Q: The target is the core-binding domain of transposase A from the Staphylococcus aureus transposon Tn554: YQLIEPVMKFIKYLDNTGKSPNTIKAYCYHLKLLYEFMEQRGVILNDINFELLADFVGWLRYPSASNVIDLQSKKAIREETTVNTILNVVMSFLDYLS

The starting design is an 82-residue minibinder: SIRRAFFRRFRELLREAGIEKISKSDAKLSYLAFILERRALGLPGERPSRREVARIIRRVLKRVDPELARRKSRALLRIILQ

Predicted structure:
């Protein structure tokens, strides 16, 4: 599961435009979340539409199929600022591909 | 840019429909829906129309805030059906 070609081209673009290594690492981590969701849904990038993106946002907020009250004291809910940051990266990626 | 033009129109239509608050994430979801829909239809990179953006606002609200979508449905549909 080496490199996903659209992501590798995007990473090279980020590097060529002067993004720092830390910024690139953050972008990679956030794009991995998108691809993890896609794998769980059995879809590829070209399948993504509004309904899947809305599902992705819900998944970011409740990754474990919602309603899972674990024995952990921490909530499984990502904060809105984190969700917003992830969507910035996805938006930049899809802008690059368009 | 197309993104800047989209958000300019998006904010304008939110005001026109009397929609006071949309989360930053829901705004970004709206833009992503716009991009993906144009890609699927093979449309060129033209500036976003009022009709296009109003339709997207309506779709997003129906998913993320159904009560608000109901309350603002007439205002948004008026723009879409012009």
């Amino acid at each position: 599961y080496q490199l996903i070609e659209p992501v590798m081209k995007f990473i090279k673009y980020l590097d060529n435009t002067g993004k720092s290594p830390n910024t690139i690492k953050a972008y990679c981590y956030h794009l991995k979340l998108l691809y993890e969701f896609m794998e769980q849904r059995g879809v590829i990038l070209n399948d993504i539409n509004f309904e899947l993106l809305a599902d992705f946002v819900g998944w970011l907020r409740y990754p474990s199929a919602s309603n899972v009250i674990d024995l952990q004291s921490k909530k499984a809910i990502r904060e809105e600022t984190t969700v917003n940051t992830i969507l910035n990266v996805v938006m930049s990626f899809l802008d690059y591909l368009s | 840019s197309i993104r800047r033009a989209f958000f300019r129109r998006f904010r304008e239509l939110l005001r026109e429909a009397g929609i006071e608050k949309i989360s930053k994430s829901d705004a970004k979801l709206s833009y992503l829906a716009f991009i993906l829909e144009r890609r699927a239809l093979g449309l060129p990179g033209e500036r976003p129309s009022r009709r296009e953006v109003a339709r997207i606002i309506r779709r997003v609200l129906k998913r993320v805030d159904p009560e608000l979508a109901r309350r603002k449905s007439r205002a948004l549909l008026r723009i879409i059906l012009q």

Where do they meet?

A: The binder lays its second helix across a mostly helical site, with its first and third helices alongside. The target offers hydrophobic Phe50, Leu53, Ala54, Leu87, Met91 and Leu94, together with Asn84, Asn88 and the acidic Glu51, Asp55, Glu80 and Asp95. All structures and effects on binding described here are computational predictions, not experimental measurements.

Q: What does p.Ser23Ala do in a loop of the binder?

A: It scores far below the starting design. Ser23 only grazes the target's Glu80, yet with alanine the binder cannot be placed reliably. That contact hardly explains the drop; perhaps the hydroxyl helps shape the turn into the second helix.

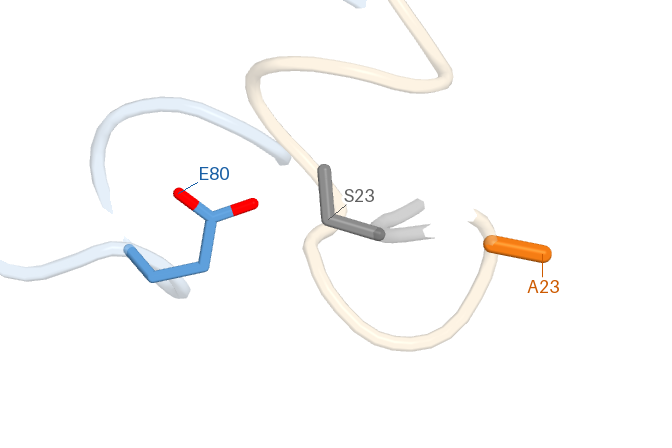
The p.Ser23Ala mutant laid onto the earlier pose, with the old side chain gray, the new one orange and target Glu80 blue. The close-ups each come from a single predicted structure, whose polar contacts are dashed; a bond that most other predictions lack is treated as absent in the text.

Q: And p.Leu32Phe, in the second helix?

A: Predicted binding is far weaker. Leu32 sits among the target's Leu53, Met91 and Leu94, and the mutant has no dependable bound arrangement. A rigid ring may be too bulky there. The starting sequence remains the working design.

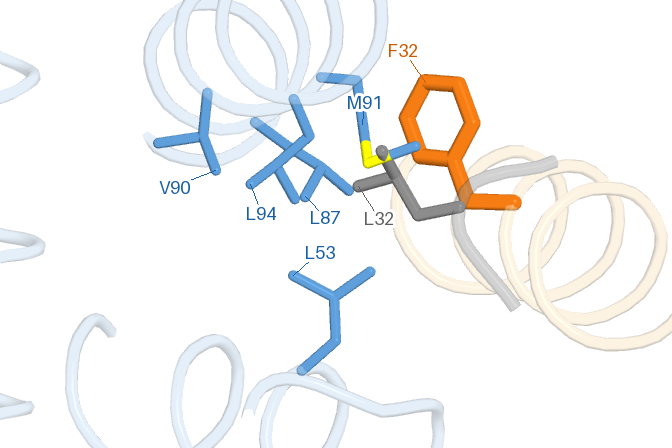
The p.Leu32Phe substitution with target Leu53, Leu87, Val90, Met91 and Leu94.

Q: How does p.Val64Phe fare in the third helix?

A: It ranks far higher and becomes the working design. Val64 has no lasting contact, whereas phenylalanine reaches the target's Ala54 and Val57, probably covering hydrophobic surface that valine is too short to meet. Hydrogen bonds also appear from the binder's Lys24 backbone to target Glu80, and from its Ser25 to target Arg61, while its Arg63 leaves target Phe50.

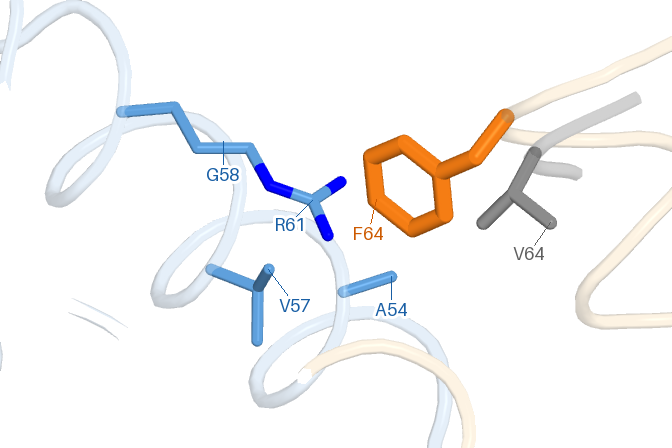
The p.Val64Phe substitution beside target Ala54, Val57, Gly58 and Arg61.

Q: What about p.Arg59Leu, in the same helix?

A: The calculation strongly disfavors it. In the working design, Arg59 rests against the target's Phe50 and forms a salt bridge with Glu51. Leucine still meets the ring but has no charge to offer the glutamate, which likely accounts for part of the loss. The hydrogen bonds just gained by binder Lys24 and Ser25 also disappear, though Ser25 finds the backbone of target Asn84.

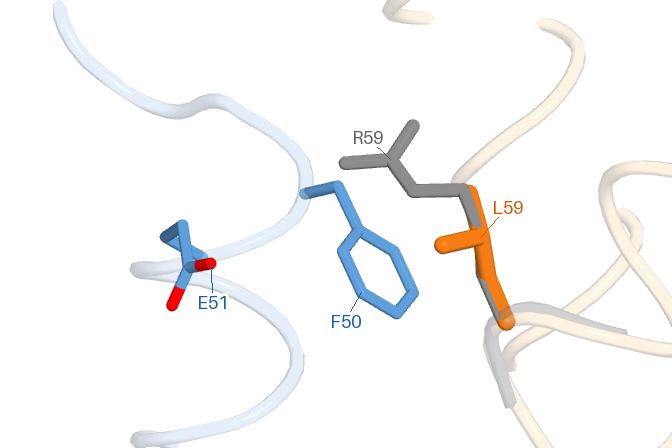
The p.Arg59Leu substitution with target Phe50 and Glu51.

Q: Back in the second helix, what comes of p.Ala33Gln?

A: This mutant ranks far lower. Ala33 lies against the target's Phe50, and glutamine keeps that contact while adding a hydrogen bond to the Phe50 backbone. The contacts alone do not explain the result, but a long polar side chain may be costly to fit where a methyl group suffices.

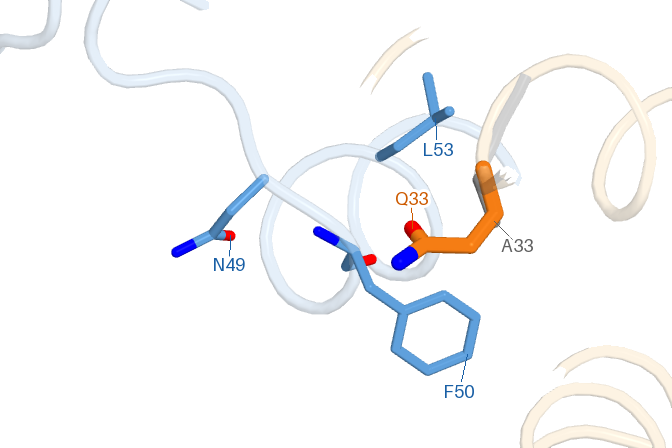
The p.Ala33Gln substitution near target Asn49, Phe50 and Leu53.

Q: What happens when p.Ser25Ile and p.Asp26Gln come together, early in that helix?

A: Predicted binding is stronger, and both join the working design. Ser25 hydrogen bonds to the target's Arg61 and Glu80 and touches Val83; isoleucine instead nestles against Val57, Glu80, Val83 and Leu87. Asp26 has a salt bridge to target Arg61, while glutamine holds no regular contact. Elsewhere, binder Arg63 and Phe64 meet target Phe50, and binder Lys24 lets go of target Glu80 and Asn84. The added hydrophobic packing plausibly outweighs the lost polar bonds, but neither substitution appears alone, so the gain belongs to the pair.

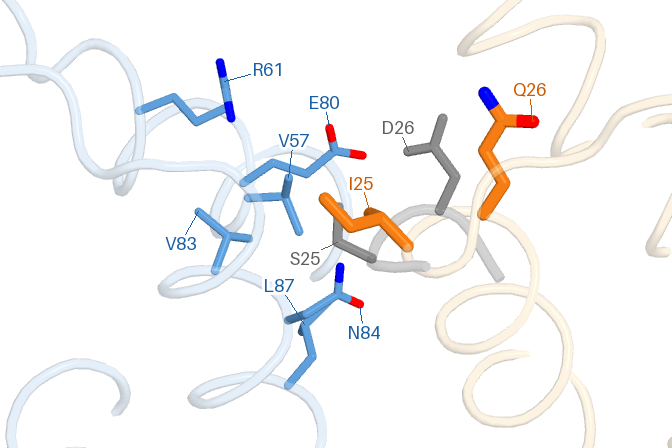
The p.Ser25Ile and p.Asp26Gln substitutions with target Val57, Arg61, Glu80, Val83, Asn84 and Leu87.

Q: How does p.Arg63Ile, in the third helix, compare?

A: It falls far below the working design. Arg63 does two jobs, lying against the target's Phe50 and Ala54 while pairing its positive charge with Glu51 and Asp55. Isoleucine retains only Phe50, and the binder's Phe64 loses touch with that ring. This acidic patch seems to need both the reach and the charge of arginine.

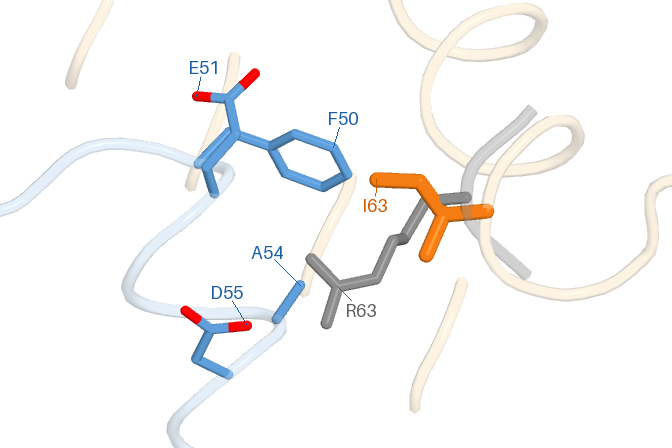
The p.Arg63Ile substitution with target Phe50, Glu51, Ala54 and Asp55.

Q: And the loop substitution p.Pro44Ala?

A: The mutant scores about level with the working design. Neither proline nor alanine stays in contact with the target, which fits a position with little say in the interface. Proline is kept.

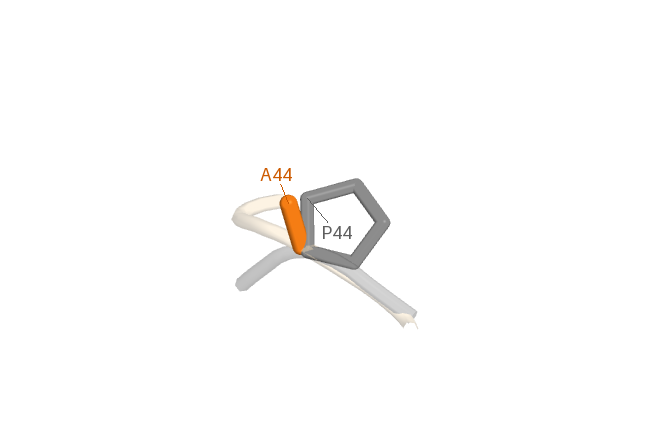
The p.Pro44Ala substitution, with no target residue near enough to draw.

Q: What is the effect of p.Ser30Gly, within the second helix?

A: The calculation favors it, so it is carried forward. Neither serine nor glycine engages the target directly, and the differences lie elsewhere. Binder Phe7 gains target Met91, binder Leu29 gains target Phe50 and Ala54, and binder Leu36 parts from target Leu53. Glycine usually destabilizes a helix, but removing the side chain may let its neighbors settle differently against the site.

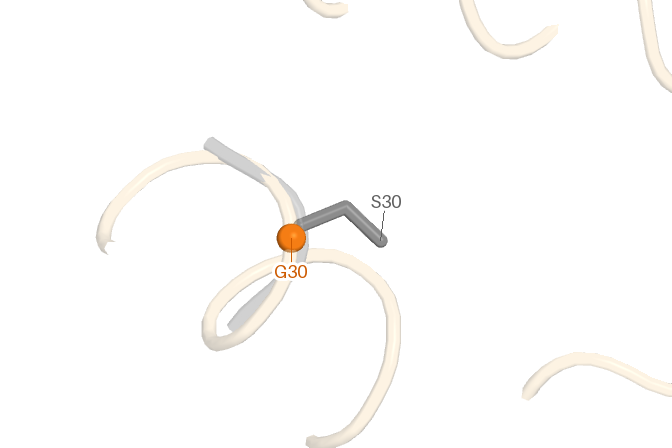
The p.Ser30Gly substitution, with no target residue close enough to show.

Q: Next door, what does p.Leu29Ala do?

A: It ranks lower. Leu29 spans the target's Phe50, Leu53, Ala54 and Val57, whereas alanine merely brushes Leu53. Binder Ile25 also loses target Val57, and binder Lys28 loses its hydrogen bond to target Asn88. Shortening the side chain probably leaves a gap in the hydrophobic part of the interface.

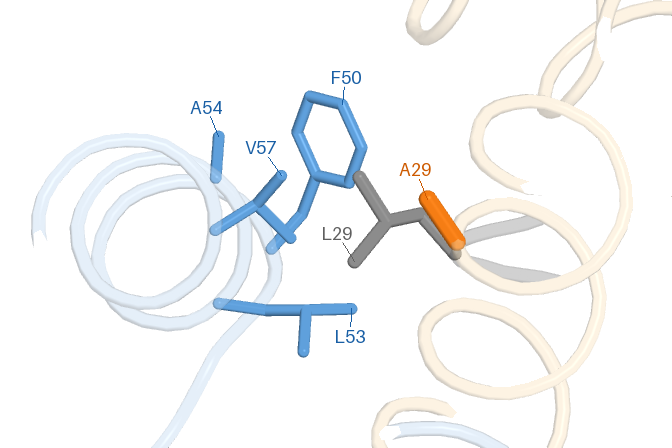
The p.Leu29Ala substitution among target Phe50, Leu53, Ala54 and Val57.

Q: Returning to position 64, how does p.Phe64Trp do?

A: Predicted binding is weaker. In the current working design Phe64 touches the target's Ala54, and tryptophan touches both Ala54 and Phe50. However, the binder's Leu29 loses those same partners, so the larger ring may win its contact at a neighbor's expense.

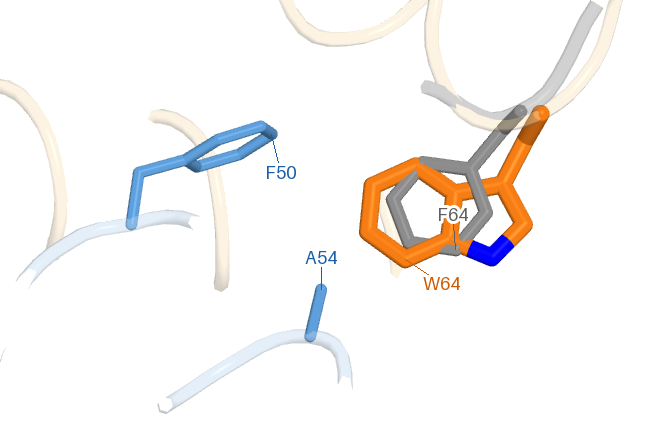
The p.Phe64Trp substitution beside target Phe50 and Ala54.

Q: What about p.Lys28Thr with p.Ile35Leu, both in the second helix?

A: Together they score far below the working design. Lys28 hydrogen bonds to the target's Asn84 and Asn88 and lies along Leu87 and Met91; threonine keeps only Asn84 and Leu87. At position 35, contact shifts from target Leu94 to Asp95, a less natural partner for a hydrophobic side chain. Among other rearrangements, the salt bridge from binder Arg3 to target Asp95 is lost. Either substitution, or both, could be responsible.

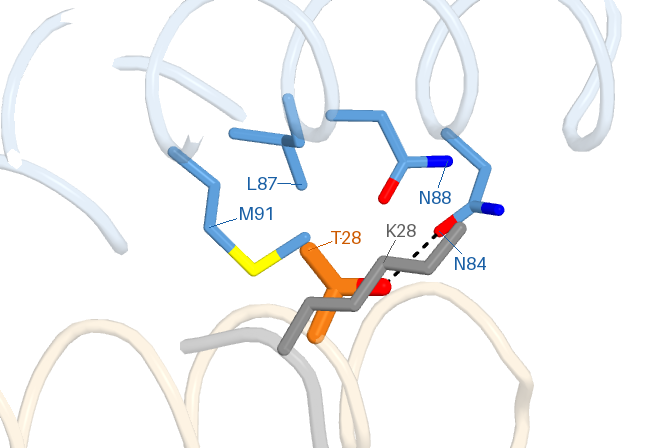
The p.Lys28Thr substitution with target Asn84, Leu87, Asn88 and Met91.

Q: How does p.Phe64Glu turn out?

A: It is disfavored by the calculation. Glutamate scarcely reaches the target's Ala54, where phenylalanine rests. Nearby contacts shift too, with binder Leu29 losing target Phe50. Taken with valine and tryptophan, this suggests that position 64 suits a nonpolar side chain of about phenylalanine's size.

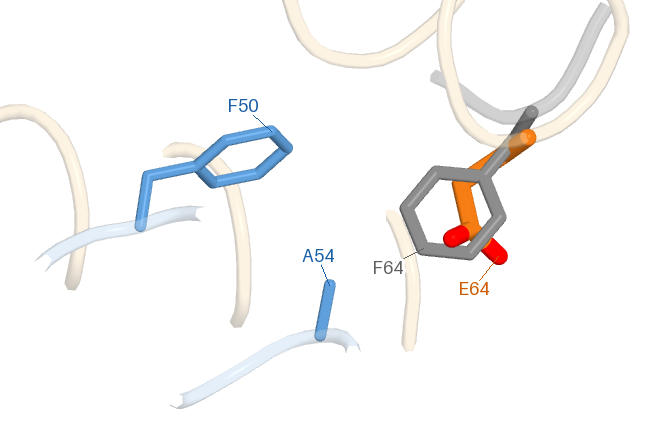
The p.Phe64Glu substitution near target Phe50 and Ala54.

Q: And p.Lys28Leu?

A: That mutant ranks far lower. Leucine stays against the target's Met91 but gives up lysine's contact with Leu87 and its hydrogen bonds to Asn84 and Asn88. Binder Leu29 picks up target Leu87, while binder Phe7 leaves target Met91. As a single substitution, it shows that position 28 matters in its own right, probably because lysine combines a long nonpolar stem with an amino group that reaches both asparagines.

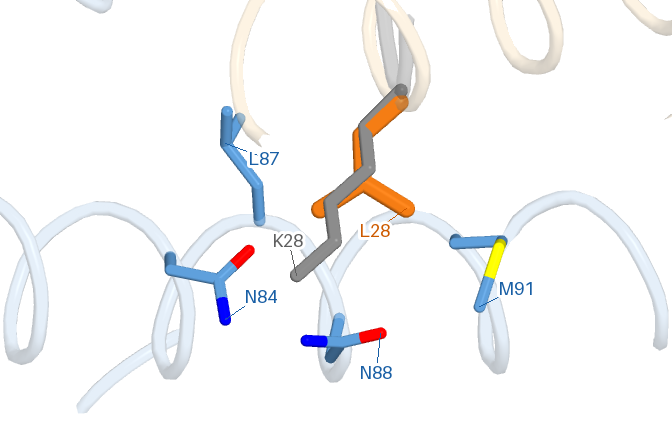
The p.Lys28Leu substitution with target Asn84, Leu87, Asn88 and Met91.

Q: What does p.Leu32Phe do in the present working design?

A: Predicted binding is again far weaker. This time there is a bound arrangement to examine. Leucine contacts the target's Leu53, Val90, Met91 and Leu94, and the ring trades Val90 for Ile48 and Asn49. Meanwhile binder Arg3 loses its salt bridge to target Asp95, and binder Phe7 loses target Met91. The extra bulk may unseat the first helix, even as position 32 touches more of the target.

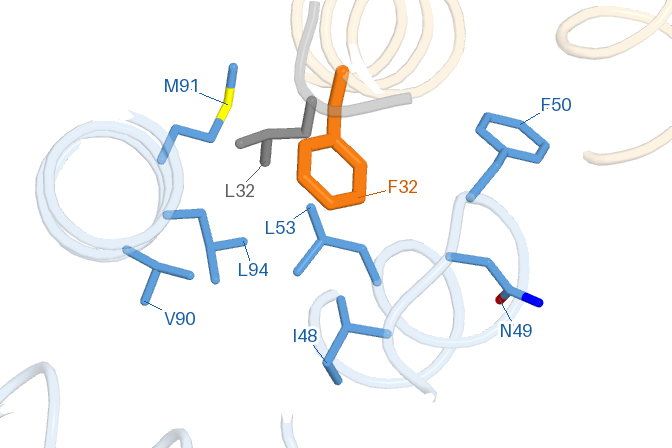
The p.Leu32Phe substitution with target Ile48, Asn49, Phe50, Leu53, Val90, Met91 and Leu94.

Q: What comes of combining p.Lys28Asp and p.Arg63Tyr?

A: The pair is heavily disfavored, and the calculation finds no trustworthy placement for the binder. Short, negative aspartate is unlikely to replace lysine's bonds to target Asn84 and Asn88, and neutral tyrosine cannot form arginine's salt bridges with target Glu51 and Asp55. Their separate shares of the loss are unknown.

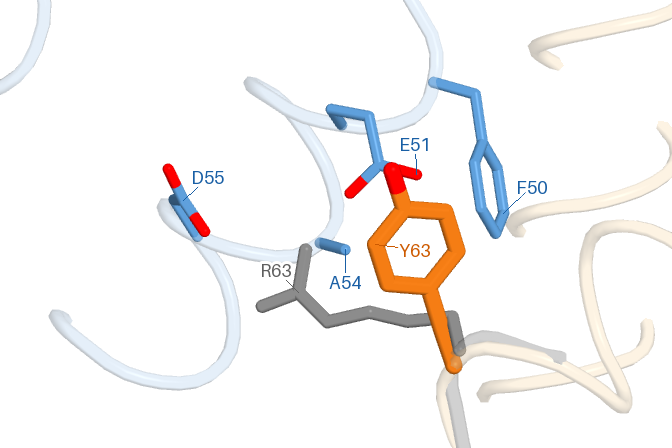
The p.Arg63Tyr substitution, with the mutant laid onto the earlier pose, beside target Phe50, Glu51, Ala54 and Asp55.

Q: Which design ranks highest overall?

A: The one carrying p.Ser25Ile, p.Asp26Gln, p.Ser30Gly and p.Val64Phe. It scores far above the starting design, and its interface is predicted with confidence.

Its sequence is: SIRRAFFRRFRELLREAGIEKISKIQAKLGYLAFILERRALGLPGERPSRREVARIIRRVLKRFDPELARRKSRALLRIILQ

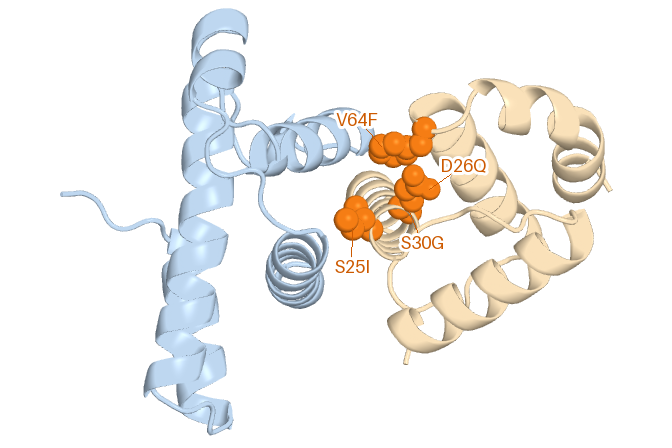
The whole final complex, with the target pale blue, the binder pale orange and the side chains that differ from the start as orange spheres.

Q: So what does this target want from a binder?

A: The predictions favor a closely fitted hydrophobic face on the binder's second helix. That means leucines at 29 and 32 over target Leu53 and its neighbors, and a small alanine at 33 against target Phe50. Isoleucine at 25, in company with glutamine at 26, extends that face toward target Val57 and Leu87. Phenylalanine at 64 covers target Ala54 from the third helix, and glycine at 30 appears to help indirectly.

Around this face, the predictions favor long, positive side chains on the binder: Lys28 for target Asn84 and Asn88, and Arg59 and Arg63 by target Phe50 and the acidic patch of Glu51 and Asp55. They disfavor replacing these with shorter nonpolar residues, enlarging positions 32 or 33, trimming Leu29, or putting tryptophan or glutamate at 64. They also prefer serine to alanine at 23, although it hardly meets the target.